Designing a minibinder for a Kuenenbacteria four helix bundle protein

The target is a four helix bundle protein from Candidatus Kuenenbacteria.

Target sequence: MDYQNNTRNPEDLYARIKKFVVEVIRLVEKLPHDTIGYRIGGQLVDSSGSIGANYAEAQSSRSKKEFGAICGIALKESKETLFWLEIIKDSNIVNENLDSLIDECQQLSKILAKIIINCYQNQK

Starting binder sequence: NSSSSSSSSDSEEEKQLMYKFLELLVEAASTRDDELLRSTAKQMREKLKPEVVEFLLDVYKALRQ

Structure prediction before any mutation:
């Protein structure tokens, strides 16, 4: 019982992704309530939610190769999420510093990429 | 590698439903509408894989805090 769950690296990636998705939703709530804000917000919620949905589904994988393939989908969604976060930052449509959220998105992408590489790694 | 045990609905439809369900969960959290949460969760369980439902409900719990 001494190694009970811990929200840190990397065994708690699920919790970290969940927290990230919640933070994206909080940002979306601050977007302008107009056509542009709704369209960007919808893309962000879709792509960030898909990171978590795919990673959650990957936990039921039966092989390392299958796990890596589904994590590849989550990685693609994290890149789309990063794109929209950069658009929001560069367009100045919110009065909020996005650097920490963008950094977290980049870190999640790096973690997912490492997972995928390990799934193809020749472990002899 | 056996294929997935239940691919009941179109995966495109499942993705669109997840997007819609997230909107409903955000609304339920912001208005503290427990009936909306219950009806949304019931629909999610009918249409989405259990792992996805669990993730979405975990997001809801965090939003409600």
């Amino acid at each position: 019982m001494d190694y009970q769950n811990n929200t840190r690296n990397p065994e708690d990636l699920y919790a970290r992704i969940k927290k990230f998705v919640v933070e994206v939703i909080r940002l979306v709530e601050k977007l302008p309530h107009d056509t542009i804000g709704y369209r960007i917000g919808g893309q962000l919620v879709d792509s960030s939610g898909s990171i978590g949905a795919n990673y959650a589904e990957a936990q039921s994988s039966r092989s390392k190769k299958e796990f890596g393939a589904i994590c590849g989908i989550a990685l693609k969604e994290s890149k789309e999420t990063l794109f929209w976060l950069e658009i929001i930052k560069d367009s100045n449509i919110v009065n909020e510093n996005l650097d920490s959220l963008i950094d977290e998105c980049q870190q999640l992408s790096k973690i997912l990429a490492k997972i995928i590489i390990n799934c193809y790694q020749n472990q002899k | 590698n056996s294929s997935s045990s239940s691919s009941s609905s179109d995966s495109e439809e499942e993705k669109q439903l997840m997007y819609k369900f997230l909107e409903l969960l955000v609304e339920a959290a912001s208005t503290r509408d427990d009936e909306l949460l219950r009806s949304t969760a019931k629909q999610m369980r009918e249409k989405l894989k259990p792992e996805v439902v669990e993730f979405l409900l975990d997001v809801y719990k965090a939003l409600r805090q």

All structures and binding effects here are computed rather than measured, and they could be mistaken.

Round 1. Should Ala62Ile, in the binder's third helix, weaken binding relative to the starting design? Prediction: yes, it binds less well. Ala62 only grazes the target's Val22 and Arg26, whereas isoleucine rests against Lys18 and Val22. Binder Asp58 trades its hydrogen bond to target Tyr14 for a salt bridge with Lys18, and binder Glu14 comes near the like-charged target Glu57. The added bulk may shift the helix unfavorably.

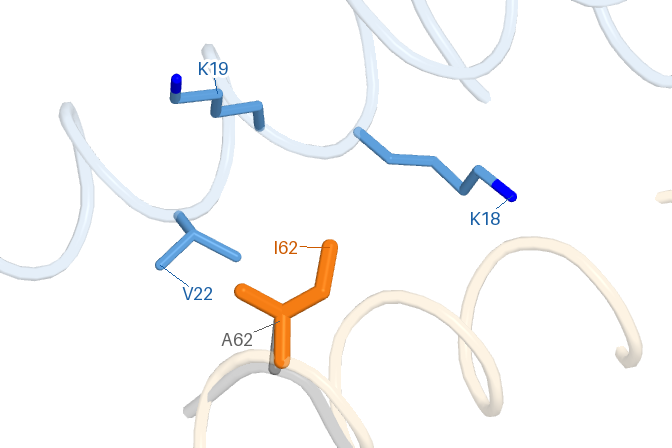
Ala62Ile beside target Lys18, Lys19 and Val22, with the old side chain gray, the new one orange and target residues blue. Only one of the repeated predictions is pictured each time, with dashes for its possible hydrogen bonds; the text counts only contacts that most of the models share.

Round 2. Where does Leu22Lys/Asp58Leu stand against the starting design? Prediction: behind it. In the first helix, Leu22 covers the target's Val45 and Gly49, while lysine forms a salt bridge with Asp46. Leu58 gives up the hydrogen bond to target Tyr14 and meets Val21 and Ile25. The binder adopts a different pose, suggesting that this exchange of polar and nonpolar positions does not suit the original fit.

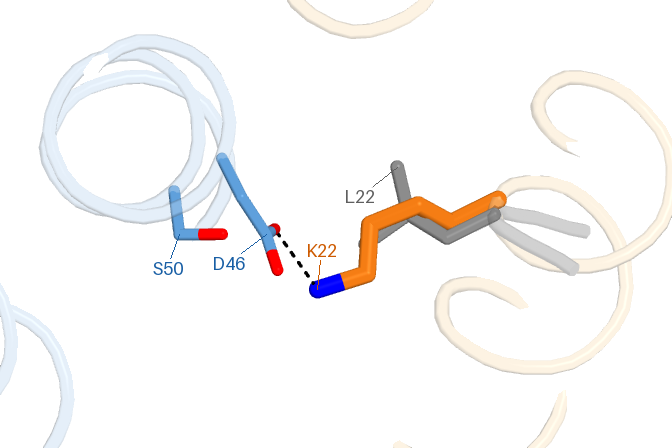
Leu22Lys near target Asp46 and Ser50, with the old binder laid onto the new pose.

Round 3. What does Asn1Val/Lys15Val do to binding? Prediction: a large reduction, with no reliable placement on the target. Asn1, at the binder's tip, has no lasting contact to lose. Lys15, in the first helix, lies against target Asp46 and pairs with Glu77. Removing its charge beside these acids is the likelier cause, though the substitutions are not tested separately.

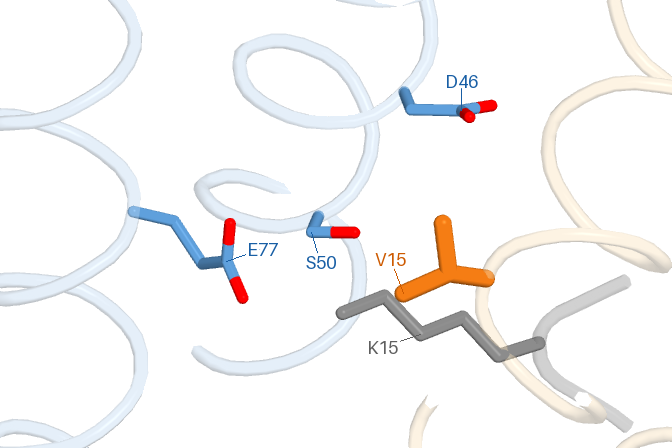
Lys15Val near target Asp46, Ser50 and Glu77.

Round 4. Should Lys49Phe, in the loop before the binder's third helix, bind worse than the starting design? Prediction: no, far better. Lysine both touches target Glu57 and forms a salt bridge with it; phenylalanine keeps only the touch. The ring may cover the glutamate's carbon chain more effectively, but the contacts do not explain so large a gain. Elsewhere, binder Tyr19 leaves target Gly42, and binder Glu23 approaches the like-charged Asp46. This becomes the best design so far.

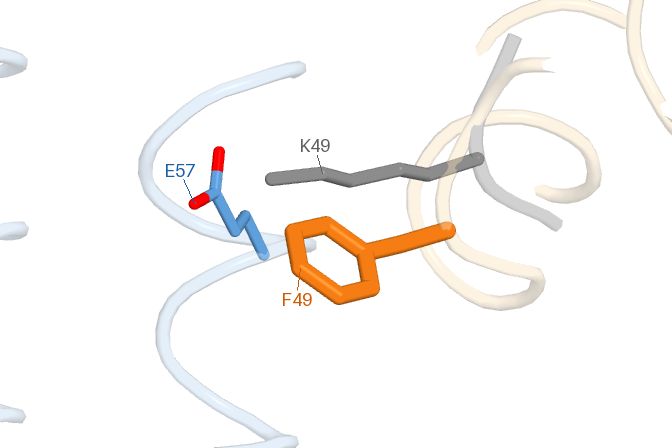
Lys49Phe beside target Glu57.

Round 5. Where does Phe55Thr/Val59Ala stand against the best design so far? Prediction: far behind, without a dependable bound arrangement. In the third helix, Phe55 nestles among the target's Tyr14, Lys18, Val21 and Gly52, and Val59 also meets Val21. Shrinking both probably strips away much of the nonpolar surface that anchors this helix.

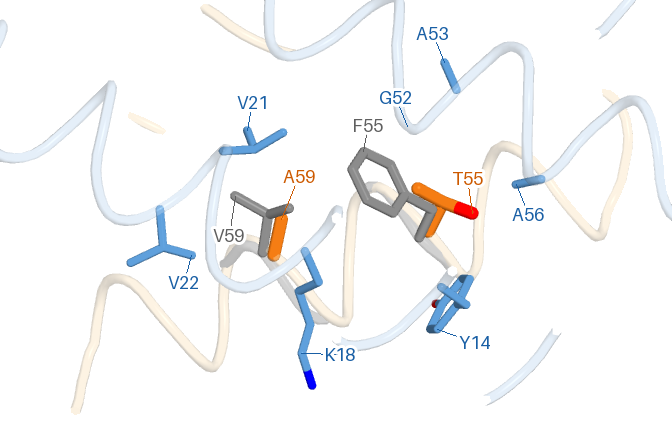
Phe55Thr/Val59Ala laid onto the earlier pose, near target Tyr14, Lys18, Val21 and Gly52.

Round 6. What is the effect of Leu63Trp, near the end of the third helix? Prediction: weaker binding. Tryptophan retains leucine's contact with target Ile25 and the backbone hydrogen bond to Arg26, and adds contact with Val22 and a hydrogen bond to Glu29. Other contacts rearrange, however: binder Phe55 loses target Val21, and binder Ala62 moves from Val22 to Lys18. The large ring may gain its contacts by unseating its neighbors.

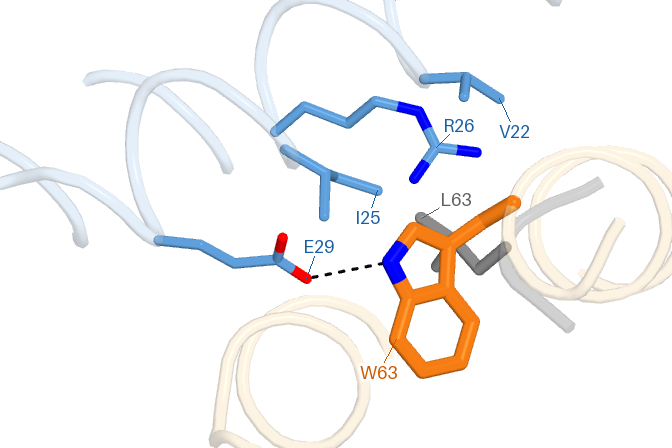
Leu63Trp among target Val22, Ile25, Arg26 and Glu29.

Round 7. Should Glu54Met/Phe55Tyr bind worse than the best design so far? Prediction: yes, worse. Binder position 54 just brushes target Tyr14 either way. Tyr55 hydrogen bonds to the backbone of target Gly49 and reaches Ala53 and Ala56, but loses phenylalanine's contacts with Lys18 and Val21. Binder Val59 loses Val21 too. Satisfying the hydroxyl may pull the ring from its nonpolar seat, although Met54 could also contribute.

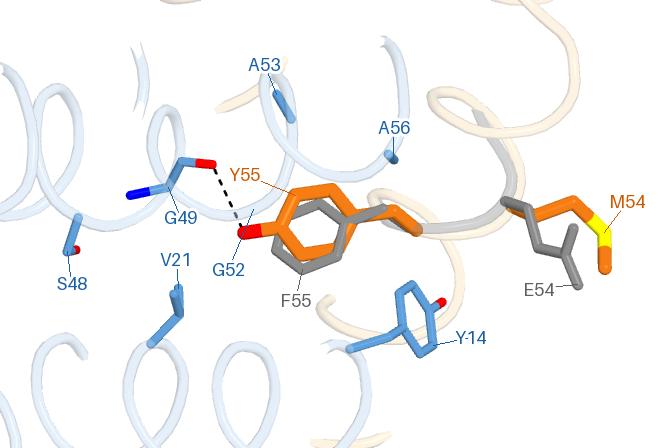
Glu54Met/Phe55Tyr near target Tyr14, Val21, Gly49 and Ala56.

Round 8. Where does Tyr19Lys, in the first helix, stand against the best design so far? Prediction: behind it. Both side chains lie against target Asp46, and lysine forms no salt bridge despite its opposite charge. The contacts leave the decline unexplained.

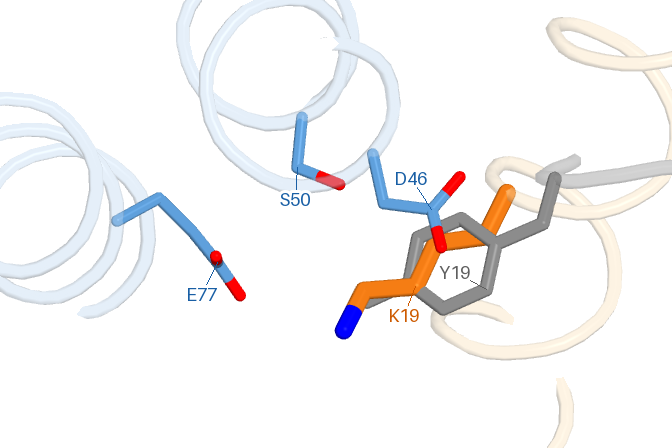
Tyr19Lys near target Asp46, Ser50 and Glu77.

Round 9. How does Met18Ala/Phe49Lys affect binding? Prediction: a large reduction. Met18, in the first helix, spans the target's Ser50 and Ala53, while alanine makes no lasting contact. Lys49 restores the salt bridge with target Glu57 but undoes the gain of round 4. That reversal may account for much of the loss, so the cost of shortening Met18 is uncertain.

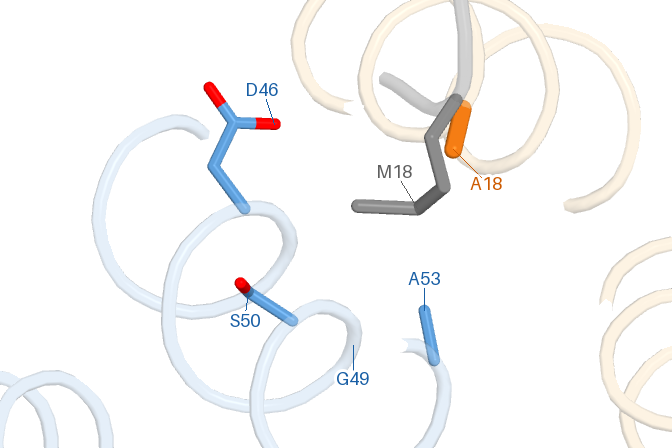
Met18Ala near target Gly49, Ser50 and Ala53.

Round 10. Should Leu22Met/Phe49Tyr bind worse than the best design so far? Prediction: yes, it should. Met22 keeps leucine's contact with target Val45 and extends to Gly49, while Tyr49 leans on Glu57 as phenylalanine does. Methionine's flexibility or tyrosine's hydroxyl could carry a cost, but the contacts reveal no clear cause.

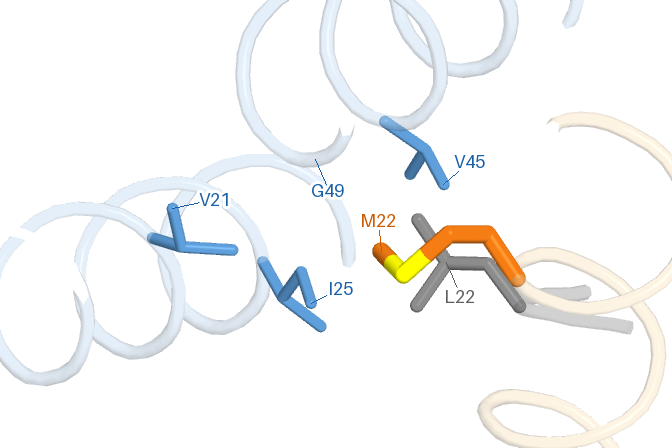
Leu22Met near target Val21, Ile25, Val45 and Gly49.

Round 11. Where does Ser11Lys/Val26Ile, both in the first helix, stand against the best design so far? Prediction: ahead of it. Ser11 has no regular partner, whereas lysine forms a salt bridge with target Glu57. Ile26 keeps valine's contact with target Ile25, and with its extra carbon reaches Val45. Binder Tyr19 also gains a hydrogen bond to target Ser50, though binder Val59 loses Val21. Charge pairing and fuller nonpolar contact may both help, and both substitutions carry forward.

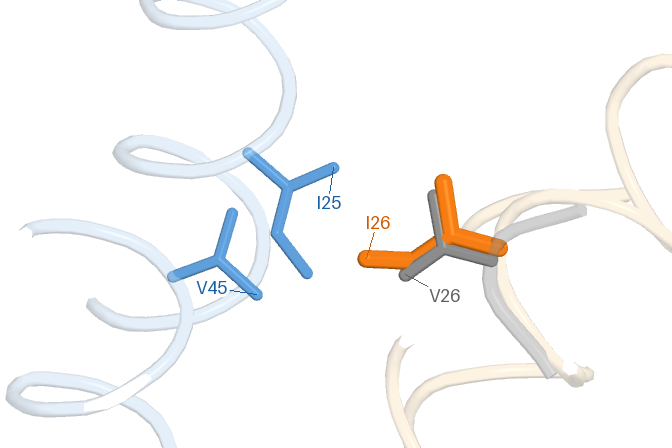
Val26Ile beside target Ile25 and Val45.

Round 12. What does Lys15Arg/Ile26Val do to binding? Prediction: it weakens greatly. Lys15 has no stable contact by this stage, and arginine forms salt bridges with the target's Asp46, Glu77 and Glu80. Yet Val26 loses target Val45, binder Met18 loses Ala53, and binder Tyr19 loses its bond to Ser50. Exposed salt bridges compete with water and may not make up for the looser fit.

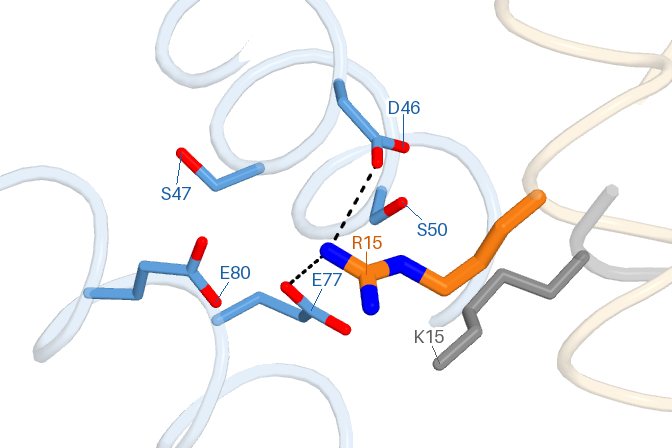
Lys15Arg near target Asp46, Glu77 and Glu80.

Round 13. Should Tyr19His/Ile26Leu bind worse than the best design so far? Prediction: yes, far worse. His19 stays against target Asp46 and hydrogen bonds to it, replacing tyrosine's bond to Ser50. Leu26 touches target Ile25 but misses Val45, and binder Lys15 gains salt bridges with Glu77 and Glu80. As in round 12, losing Val45 accompanies the decline, hinting that isoleucine's shape matters, though histidine may share the responsibility.

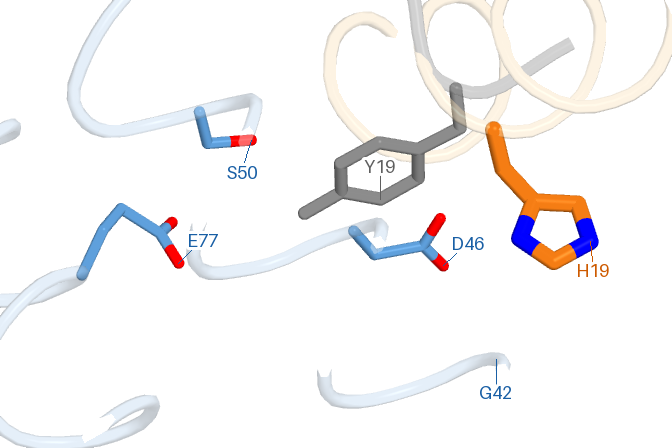
Tyr19His near target Asp46 and Ser50.

Round 14. Where does Glu14Tyr/Phe55Leu stand against the best design so far? Prediction: far behind, with no trustworthy docking position. Replacing Glu14 in the binder's first helix removes a negative charge near target Glu57, which would ordinarily help. Leucine, though nonpolar, lacks the broad ring that spans the target's Tyr14, Lys18, Val21, Gly52 and Ala53. Losing that ring seems the likelier cause.

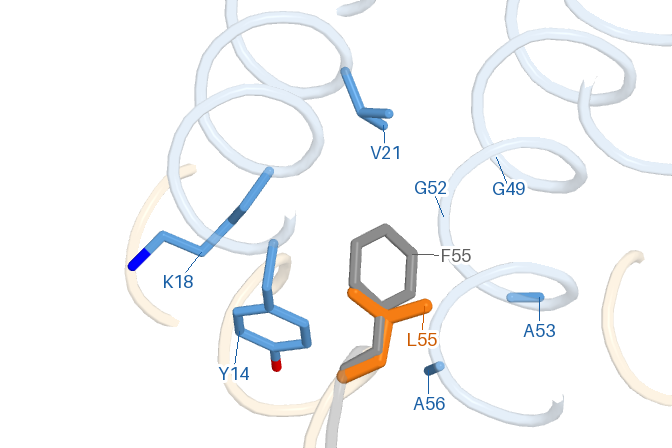
Phe55Leu laid onto the earlier pose, near target Tyr14, Lys18, Val21, Gly52 and Ala53.

Round 15. What is the effect of Val59Trp, in the third helix? Prediction: much weaker binding, and no convincing complex. Valine sits at the edge of contact with the target's Lys18, Val21, Val22 and Ile25. Such light contact need not mean spare room, and tryptophan is probably too large to fit between the helices.

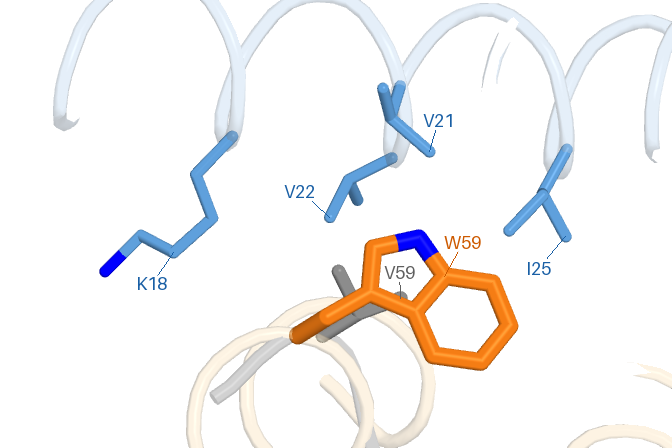
Val59Trp laid onto the earlier pose, near target Lys18, Val21, Val22 and Ile25.

Round 16. Should Glu14Arg/Glu23Arg, both in the first helix, bind worse than the best design so far? Prediction: no, better. Binder Glu14 and Glu23 sit near the target's Glu57 and Asp46 respectively, setting acid against acid. Arg14 finds no lasting partner but removes that conflict. Arg23 forms a salt bridge with Asp46 and a hydrogen bond to the backbone of target Gly42. Binder Tyr19 loses its bond to Ser50, but the better charge match apparently outweighs this. Both substitutions are kept.

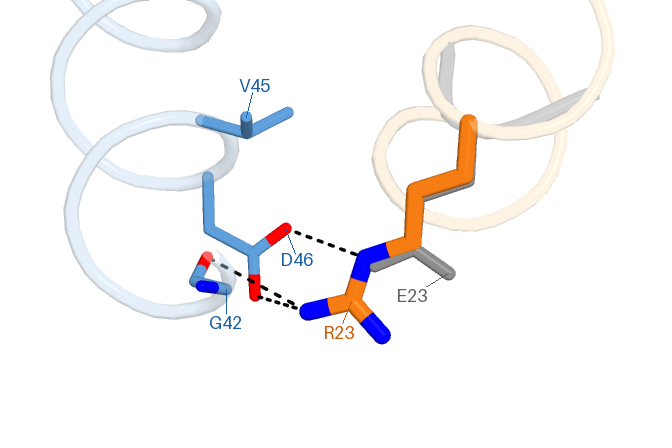
Glu23Arg beside target Gly42, Val45 and Asp46.

Round 17. Where does Tyr19Lys stand against this updated best design so far? Prediction: about level. Either residue again simply touches target Asp46. The substitution is costly in round 8, so its effect appears to depend on the surrounding sequence; perhaps Arg23 now holds this region well enough that tyrosine matters less. Tyr19 stays.

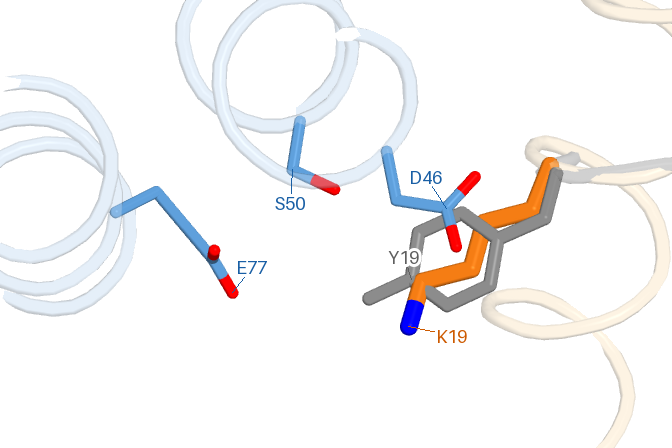
Tyr19Lys in the updated binder, near target Asp46, Ser50 and Glu77.

Round 18. How does Arg23Lys/Phe55Thr affect binding? Prediction: a large reduction, with no credible bound position. Lysine keeps the charge but lacks the forked tip with which arginine can engage both Asp46 and Gly42 on the target. Threonine removes the ring from the patch around target Tyr14, Val21 and Gly52. Rounds 5 and 14 end similarly, pointing to the loss of Phe55, though it is never replaced alone.

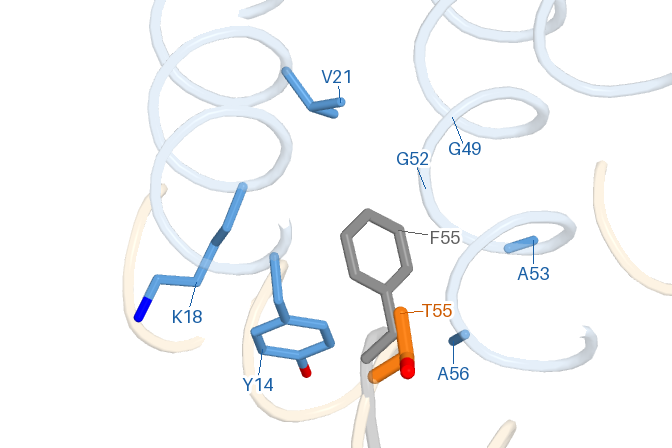
Phe55Thr laid onto the earlier pose, near target Tyr14, Lys18, Val21, Gly52 and Ala53.

The best design overall comes from round 16 and carries Ser11Lys/Glu14Arg/Glu23Arg/Val26Ile/Lys49Phe. It is predicted to bind far better than the start, with a confidently modelled interface.

Final binder sequence: NSSSSSSSSDKEERKQLMYKFLRLLIEAASTRDDELLRSTAKQMREKLFPEVVEFLLDVYKALRQ

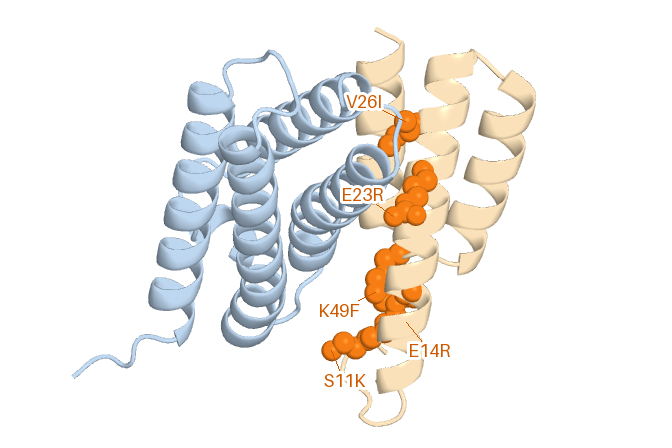
The final complex, with the target pale blue, the binder pale orange and side chains that differ from the start shown as orange spheres.

What does this target want from a binder? The predictions favor a closely fitted nonpolar center. In the third helix, that means phenylalanine at 55 against the target's Tyr14, Lys18, Val21, Gly52 and Ala53, with compact Val59 and Ala62 nearby and Leu63 on target Ile25. Binder Val52 meets target Ala53 and Glu57, while binder Glu51 and Asp58 hydrogen bond to Ser60 and Tyr14 respectively. In the loop, phenylalanine at 49 against target Glu57 gives the clearest single predicted gain.

In the first helix, the predictions favor Met18 over the target's Gly49, Ser50 and Ala53, Leu22 on Val45, and Ile26 bridging Ile25 and Val45. Beside target Asp46 they favor arginine at 23, with tyrosine or, in the final sequence, lysine at 19. Positive residues at 11 and 14 accompany predicted gains, but neither is tested alone or holds a steady contact in the final complex.

The predictions argue against acids facing the target's Asp46 and Glu57, added bulk at binder positions 59, 62 and 63, replacing Phe55, and trading a close nonpolar fit for extra salt bridges.